# Design review: a minibinder against TusB

The target was the sulfurtransferase complex subunit TusB from Nitrospirota.

Target sequence: MTTRKTLYLLRQPIQDSSHSLLPSTEDPHAADLVTLVLLEQAVGSAPPFPGPVYVLSPESEASASRGSNSVISYRDLVALITEHETTIVL

Starting binder sequence: NNEEEKEEKEEENLKTLKAFKSAKDVRNYAIRRVKKLFGKEDKELIDFMFKAALTIFRLFKKGKSAKLKKRLVKLMVVANEELEEKVKAKLN

Backbone model:
């Protein structure tokens, strides 16, 4: 009830000037409260992030991608959406 | 066939997402889905479906990319499948 989890969905690589849109890696409390999912053009980027980072890789696109981060399914993403109080799309 | 069934579910969910005008419409949809599958209202199931559908709706409304919108429709299909599984678990 008191947990304020935030899910970030990143569609494009973050430019240096946009780093403030993501939580600071210097905040040790953030790691348990934030999750990042990389989508579309952001897949393969490595933005600084204090919490877990996943890649959404549909079956057809997964066959074209090898050696990636932790890959999640659409079902996993639905679970993340419902587990987090807030979702931010970048 | 499974591919024809998936296409029909995607078309239905695309229609649903296009018809939503507000968060109220999404909540009413969640209530109707739960009542159809479970036979009565259930707060936990409604909250699950409302949170998933509302998030998808907001992304769908903001989306400029046809590719993203197609994926959001597929995500909505999966959200409905997860609801069906949660209903089955509660009936047991």
């Amino acid at each position: 009830m008191t947990t304020r989890k935030t899910l970030y969905l990143l569609r494009q690589p973050i430019q240096d000037s946009s780093h403030s849109l993501l939580p600071s890696t210097e905040d040790p409390h953030a790691a348990d409260l934030v999750t990042l999912v990389l989508l579309e053009q952001a897949v393969g980027s490595a933005p600084p992030f204090p919490g877990p980072v996943y890649v959404l890789s549909p079956e057809s696109e997964a066959s074209a991608s090898r050696g990636s981060n932790s890959v999640i399914s659409y079902r996993d993403l639905v679970a993340l959406i419902t587990e987090h109080e807030t979702t931010i799309v970048l | 066939n499974n591919e024809e069934e998936k296409e029909e579910k995607e078309e239905e969910n695309l229609k649903t997402l296009k018809a939503f005008k507000s968060a109220k419409d999404v909540r009413n949809y969640a209530i109707r889905r739960v009542k159809k599958l479970f036979g009565k209202e259930d707060k936990e199931l409604i909250d699950f479906m409302f949170k998933a559908a509302l998030t998808i709706f907001r992304l769908f409304k903001k989306g400029k990319s046809a590719k993203l919108k197609k994926r959001l429709v597929k995500l909505m299909v999966v959200a409905n499948e997860e609801l069906e599984e949660k209903v089955k678990a509660k009936l047991n």

All structures and effects on binding were predicted by computation, not measured.

## 1. Leu68Tyr

Leu68Tyr, in binder helix 4, strengthened predicted binding, and this variant became the template. Leucine had only grazed target Arg11 and Glu40, whereas tyrosine rested against Glu40.

Elsewhere, binder Arg58 gained a hydrogen bond to the backbone of target Thr87, binder Leu59 reached target Arg11, and the backbone of binder Lys62 hydrogen-bonded to that arginine. Binder Thr55 and Ala79 lost touch with target Thr87 and Val78, respectively. The benefit may have come from this resettling as well as from the larger side chain.

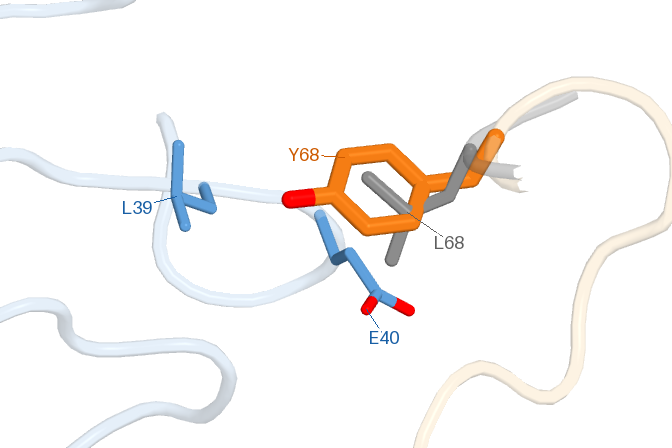
Leu68Tyr beside target Leu39 and Glu40, with the old binder laid onto the new pose, the old side chain gray, the new one orange and target residues blue. Only one of the repeated predictions is pictured each time, with dashes for its possible hydrogen bonds; the discussion ignores those that don't recur across predictions.

## 2. Val78Lys

Computed binding fell steeply with Val78Lys in helix 4. The binder's valine had lain against target Tyr74 and Arg75; with lysine, the complex could not be modelled reliably. A long, positive side chain beside Arg75 was a plausible cause, though there were no new contacts to inspect.

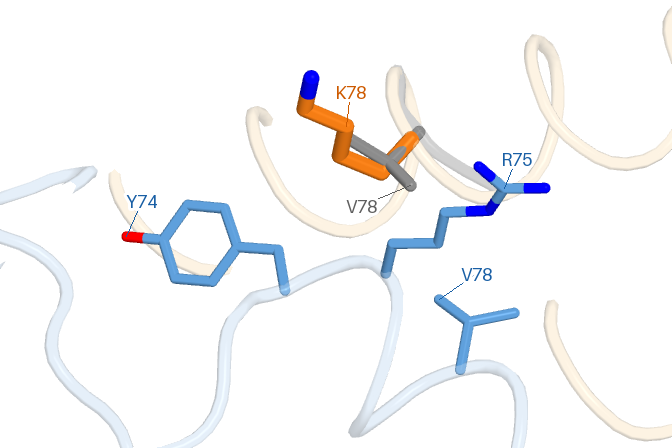
Binder Val78Lys with target Tyr74, Arg75 and Val78.

## 3. Val78Trp

Val78Trp also made predicted binding much weaker than the template's. No dependable bound arrangement emerged. The large indole probably could not fit where valine had met target Tyr74 and Arg75, suggesting that charge was not the only hazard here.

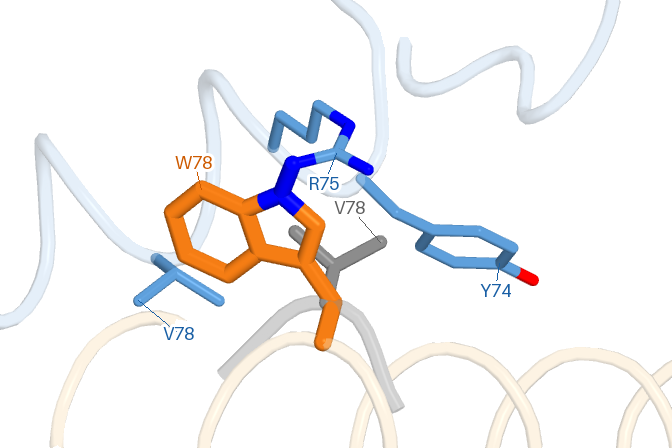
Binder Val78Trp near target Tyr74, Arg75 and Val78.

## 4. Leu59Val

The modelled interface deteriorated with Leu59Val in binder helix 3. Leucine had spanned target Leu9, Arg11, Leu39 and Val89, but valine touched only Val89. The shorter side chain apparently lacked the reach to cover this largely hydrophobic patch of strands and loops.

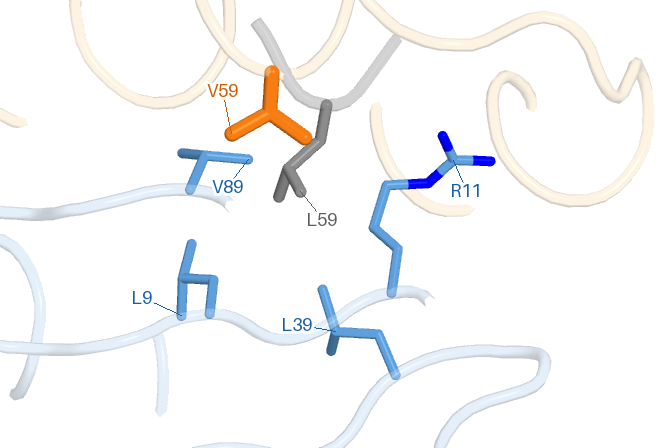
Leu59Val among target Leu9, Arg11, Leu39 and Val89.

## 5. Lys51Ala

Lys51Ala, in helix 3, was predicted to destabilize the complex. The binder's lysine had done two jobs, lying along target Ile81 and Thr82 and hydrogen-bonding to the backbone of target His84 and Glu85. Alanine made only faint contact with the first pair and had no amine to offer the second. Either loss could have contributed.

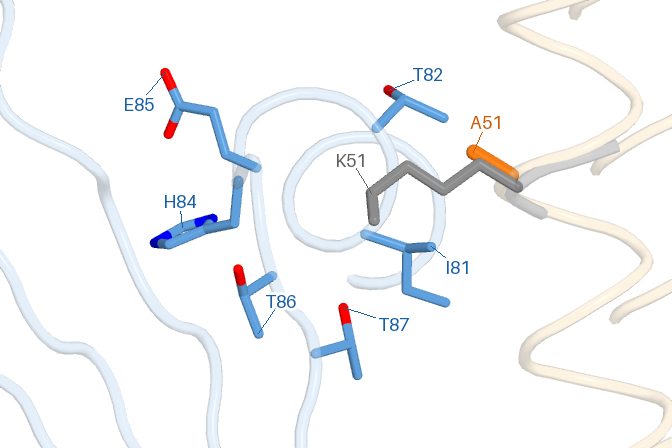
Lys51Ala with target Ile81, Thr82 and His84 through Thr87.

## 6. Thr55Met

With Thr55Met in helix 3, computed binding went down sharply. Methionine kept threonine's contact with target Ile81 and added target Thr87. However, binder Lys51 and Arg58 lost their hydrogen bonds to the target backbone at Glu85 and Thr87, respectively, and binder Leu59 parted from target Arg11. The longer side chain may have made room for itself at its neighbours' expense.

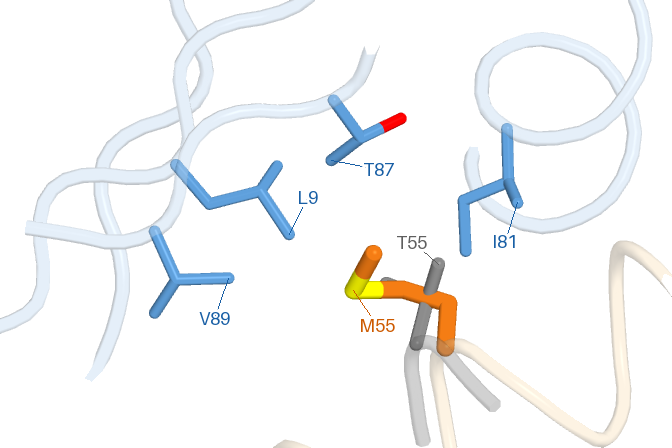
Thr55Met facing target Leu9, Ile81, Thr87 and Val89.

## 7. Val78Ile

The substitution Val78Ile weakened predicted binding. Like the binder's valine, isoleucine sat against target Tyr74 and Arg75, so the contacts did not explain the decline. The extra carbon on a branched side chain may have fitted awkwardly.

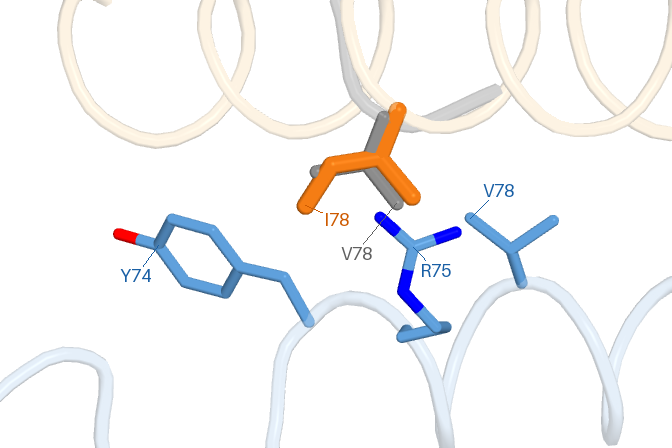
Binder Val78Ile alongside target Tyr74, Arg75 and Val78.

## 8. Leu59Phe

Leu59Phe lowered computed binding. The ring retained target Leu9 and Val89 and reached Thr87, but gave up leucine's contacts with Arg11 and Leu39. Binder Arg58 also lost its hydrogen bond to the backbone of target Thr87. The positive charge of binder Lys62 no longer lay near target Arg11, but any relief from repulsion seemed too small to compensate.

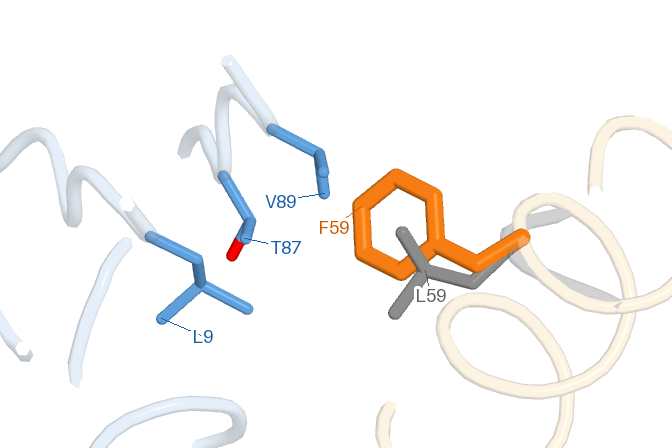
Leu59Phe with target Leu9, Thr87 and Val89, the old binder laid onto the new pose.

## 9. Phe48Tyr

Predicted binding was weaker after Phe48Tyr in binder helix 3. Both rings lay against target Val78 and Thr82, and the only contact lost was the like-charge approach of binder Lys62 to target Arg11. The contacts therefore offered no clear explanation, although partly burying a hydroxyl without a partner can be costly.

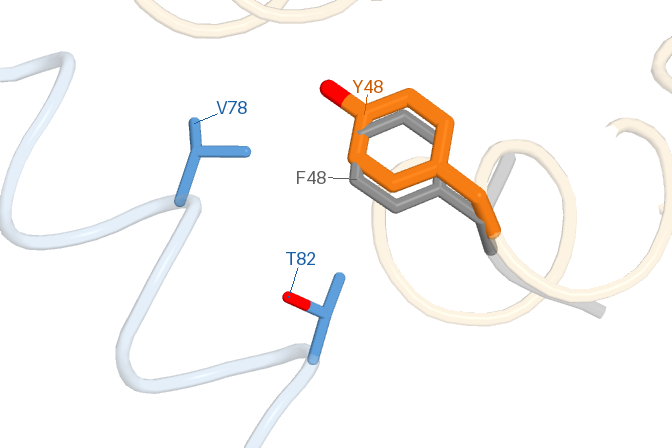
Phe48Tyr next to target Val78 and Thr82.

## 10. Glu82Ile

Glu82Ile, in helix 4, improved the modelled interface and joined Leu68Tyr in the template. The binder's glutamate had leaned on target Arg75 and formed a salt bridge with it. Isoleucine gave up the bridge, stayed against Arg75 and added target Val78. Hydrophobic coverage of this target helix appeared to be worth more here than the charge pair, perhaps because binder Glu85 could also pair with Arg75.

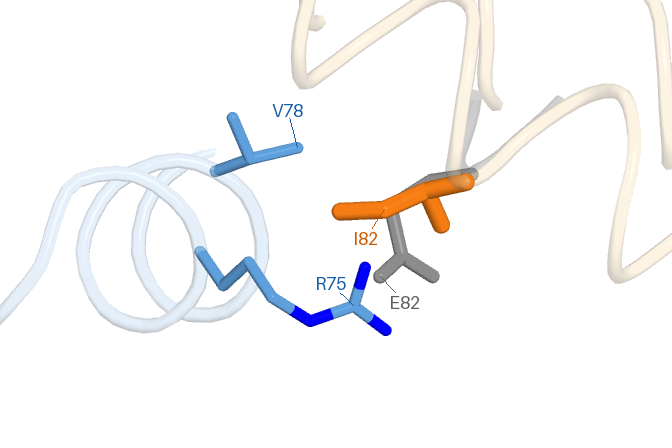
Glu82Ile beside target Arg75 and Val78.

## 11. Glu85Arg

Against the new template, Glu85Arg in binder helix 4 was predicted to destabilize the complex. Glutamate had formed a salt bridge with target Arg75, and arginine put a second positive charge there. Exchanging attraction for repulsion was the likely cause.

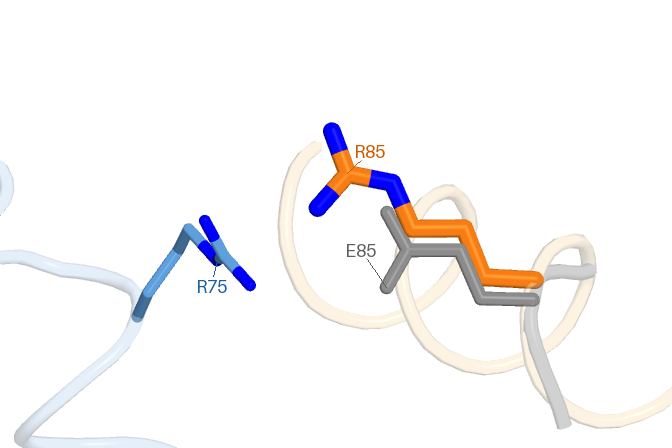
Binder Glu85Arg opposite target Arg75.

## 12. Leu72Tyr

Computed binding went up with Leu72Tyr in helix 4, and the substitution was carried forward with Leu68Tyr and Glu82Ile. Leucine had made no consistent contact with the target. Tyrosine both touched target Glu40 and hydrogen-bonded to it. Its reach and hydroxyl probably suited this acidic loop residue, which binder Tyr68 already contacted.

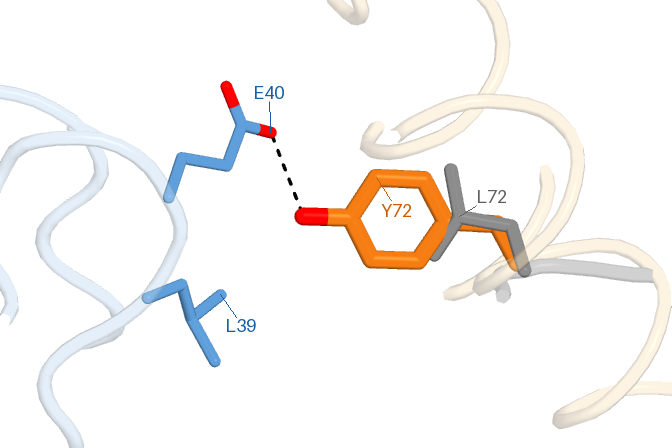
Leu72Tyr near target Leu39 and Glu40.

## 13. Gly63Ser

Gly63Ser, in a binder loop, left predicted binding essentially unchanged and was not retained. Glycine had skimmed target Glu40, and serine only brushed target Arg11 and Glu40. The position seemed too peripheral for a small side chain to matter.

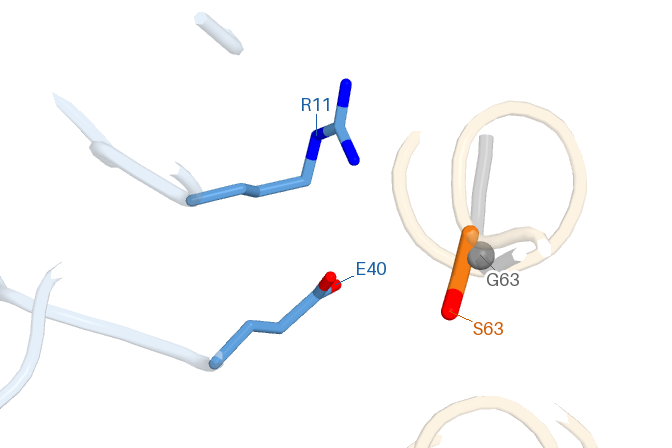
Gly63Ser with target Arg11 and Glu40.

## 14. Val78Gln

Computed binding held about level with Val78Gln, so the template kept valine. Glutamine preserved the contacts with target Tyr74 and Arg75 and added the target's own Val78, while binder Lys51 lost its hydrogen bond to the backbone of target Glu85. Gain and loss may have cancelled.

A flexible, uncharged side chain was thus tolerated where lysine, tryptophan and isoleucine had not been, albeit on a later template. Shape and charge seemed to matter more here than hydrophobicity alone.

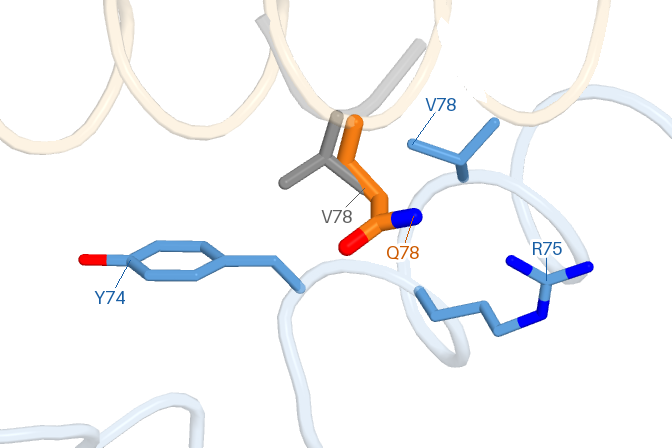
Binder Val78Gln beside target Tyr74, Arg75 and Val78.

## 15. Leu59Phe

When Leu59Phe was repeated on the template containing Tyr72 and Ile82, the modelled interface deteriorated severely. This time the ring kept all of leucine's target partners: Leu9, Arg11, Leu39 and Val89. Binder Lys62, however, lost its backbone hydrogen bond to target Arg11 and its contact with target Val89, and binder Lys51 no longer rested against target Glu85. On both templates, accommodating the ring appeared to disturb other parts of helix 3.

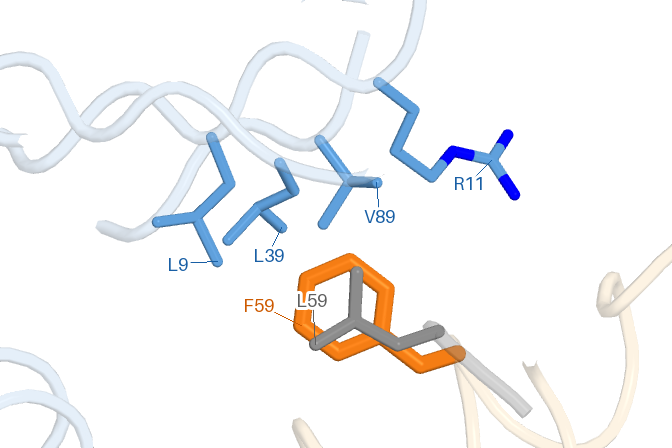
Leu59Phe among target Leu9, Arg11, Leu39 and Val89.

## 16. Thr55Val

Thr55Val made no appreciable difference to predicted binding, and the template stood. Valine kept threonine's contact with target Ile81 and added target Thr87, while binder Leu59 lost target Arg11. Methionine had produced those same changes, so its penalty more likely reflected its length and the lost hydrogen bonds. Threonine's hydroxyl appeared dispensable.

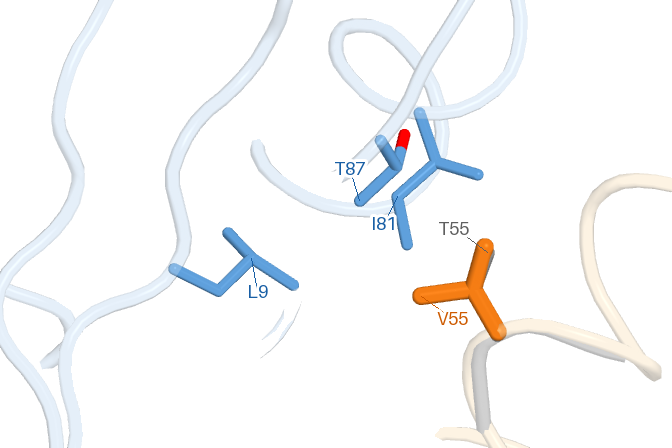
Thr55Val facing target Leu9, Ile81 and Thr87.

## The final design

The best variant combined Leu68Tyr, Leu72Tyr and Glu82Ile, all in helix 4, and its predicted binding was much stronger than the starting binder's. Its interface was modelled with confidence.

Final binder sequence: NNEEEKEEKEEENLKTLKAFKSAKDVRNYAIRRVKKLFGKEDKELIDFMFKAALTIFRLFKKGKSAKYKKRYVKLMVVANEILEEKVKAKLN

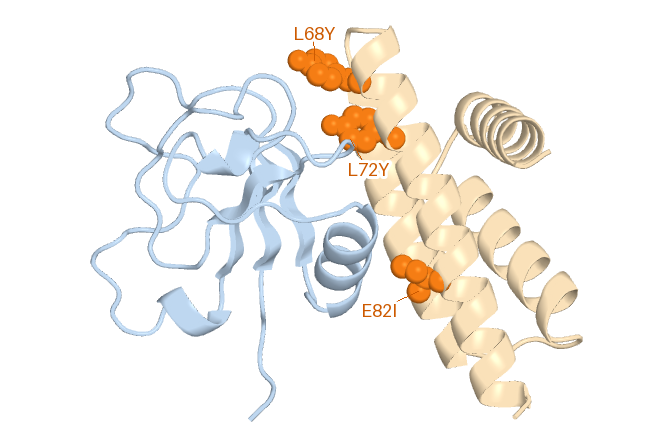
The whole final complex, with the target pale blue, the binder pale orange and side chains that differ from the start as orange spheres.

## What the predictions favored for this target

On binder helix 3, the predictions favored closely fitted side chains: Phe48 against target Val78 and Thr82, Lys51 reaching the target backbone at His84 and Glu85, a compact threonine or valine at position 55 against target Ile81, and Leu59 across target Leu9, Arg11, Leu39 and Val89.

On binder helix 4, they favored tyrosines at positions 68 and 72 beside target Glu40. Along the target helix bearing Tyr74 and Arg75, they favored valine or glutamine at binder position 78, hydrophobic Ile82, and acidic binder Glu85 to pair with target Arg75. Binder Lys74, Leu75 and Ala79 also lined this helix but were never varied.

The substitutions most worth avoiding were lysine or tryptophan at binder position 78, methionine at 55 and phenylalanine at 59. Predicted binding also suffered from shortening binder Lys51 or Leu59, adding a hydroxyl to Phe48, placing isoleucine at 78 or reversing the charge at 85. An extra contact generally brought no predicted benefit when it cost hydrogen bonds elsewhere.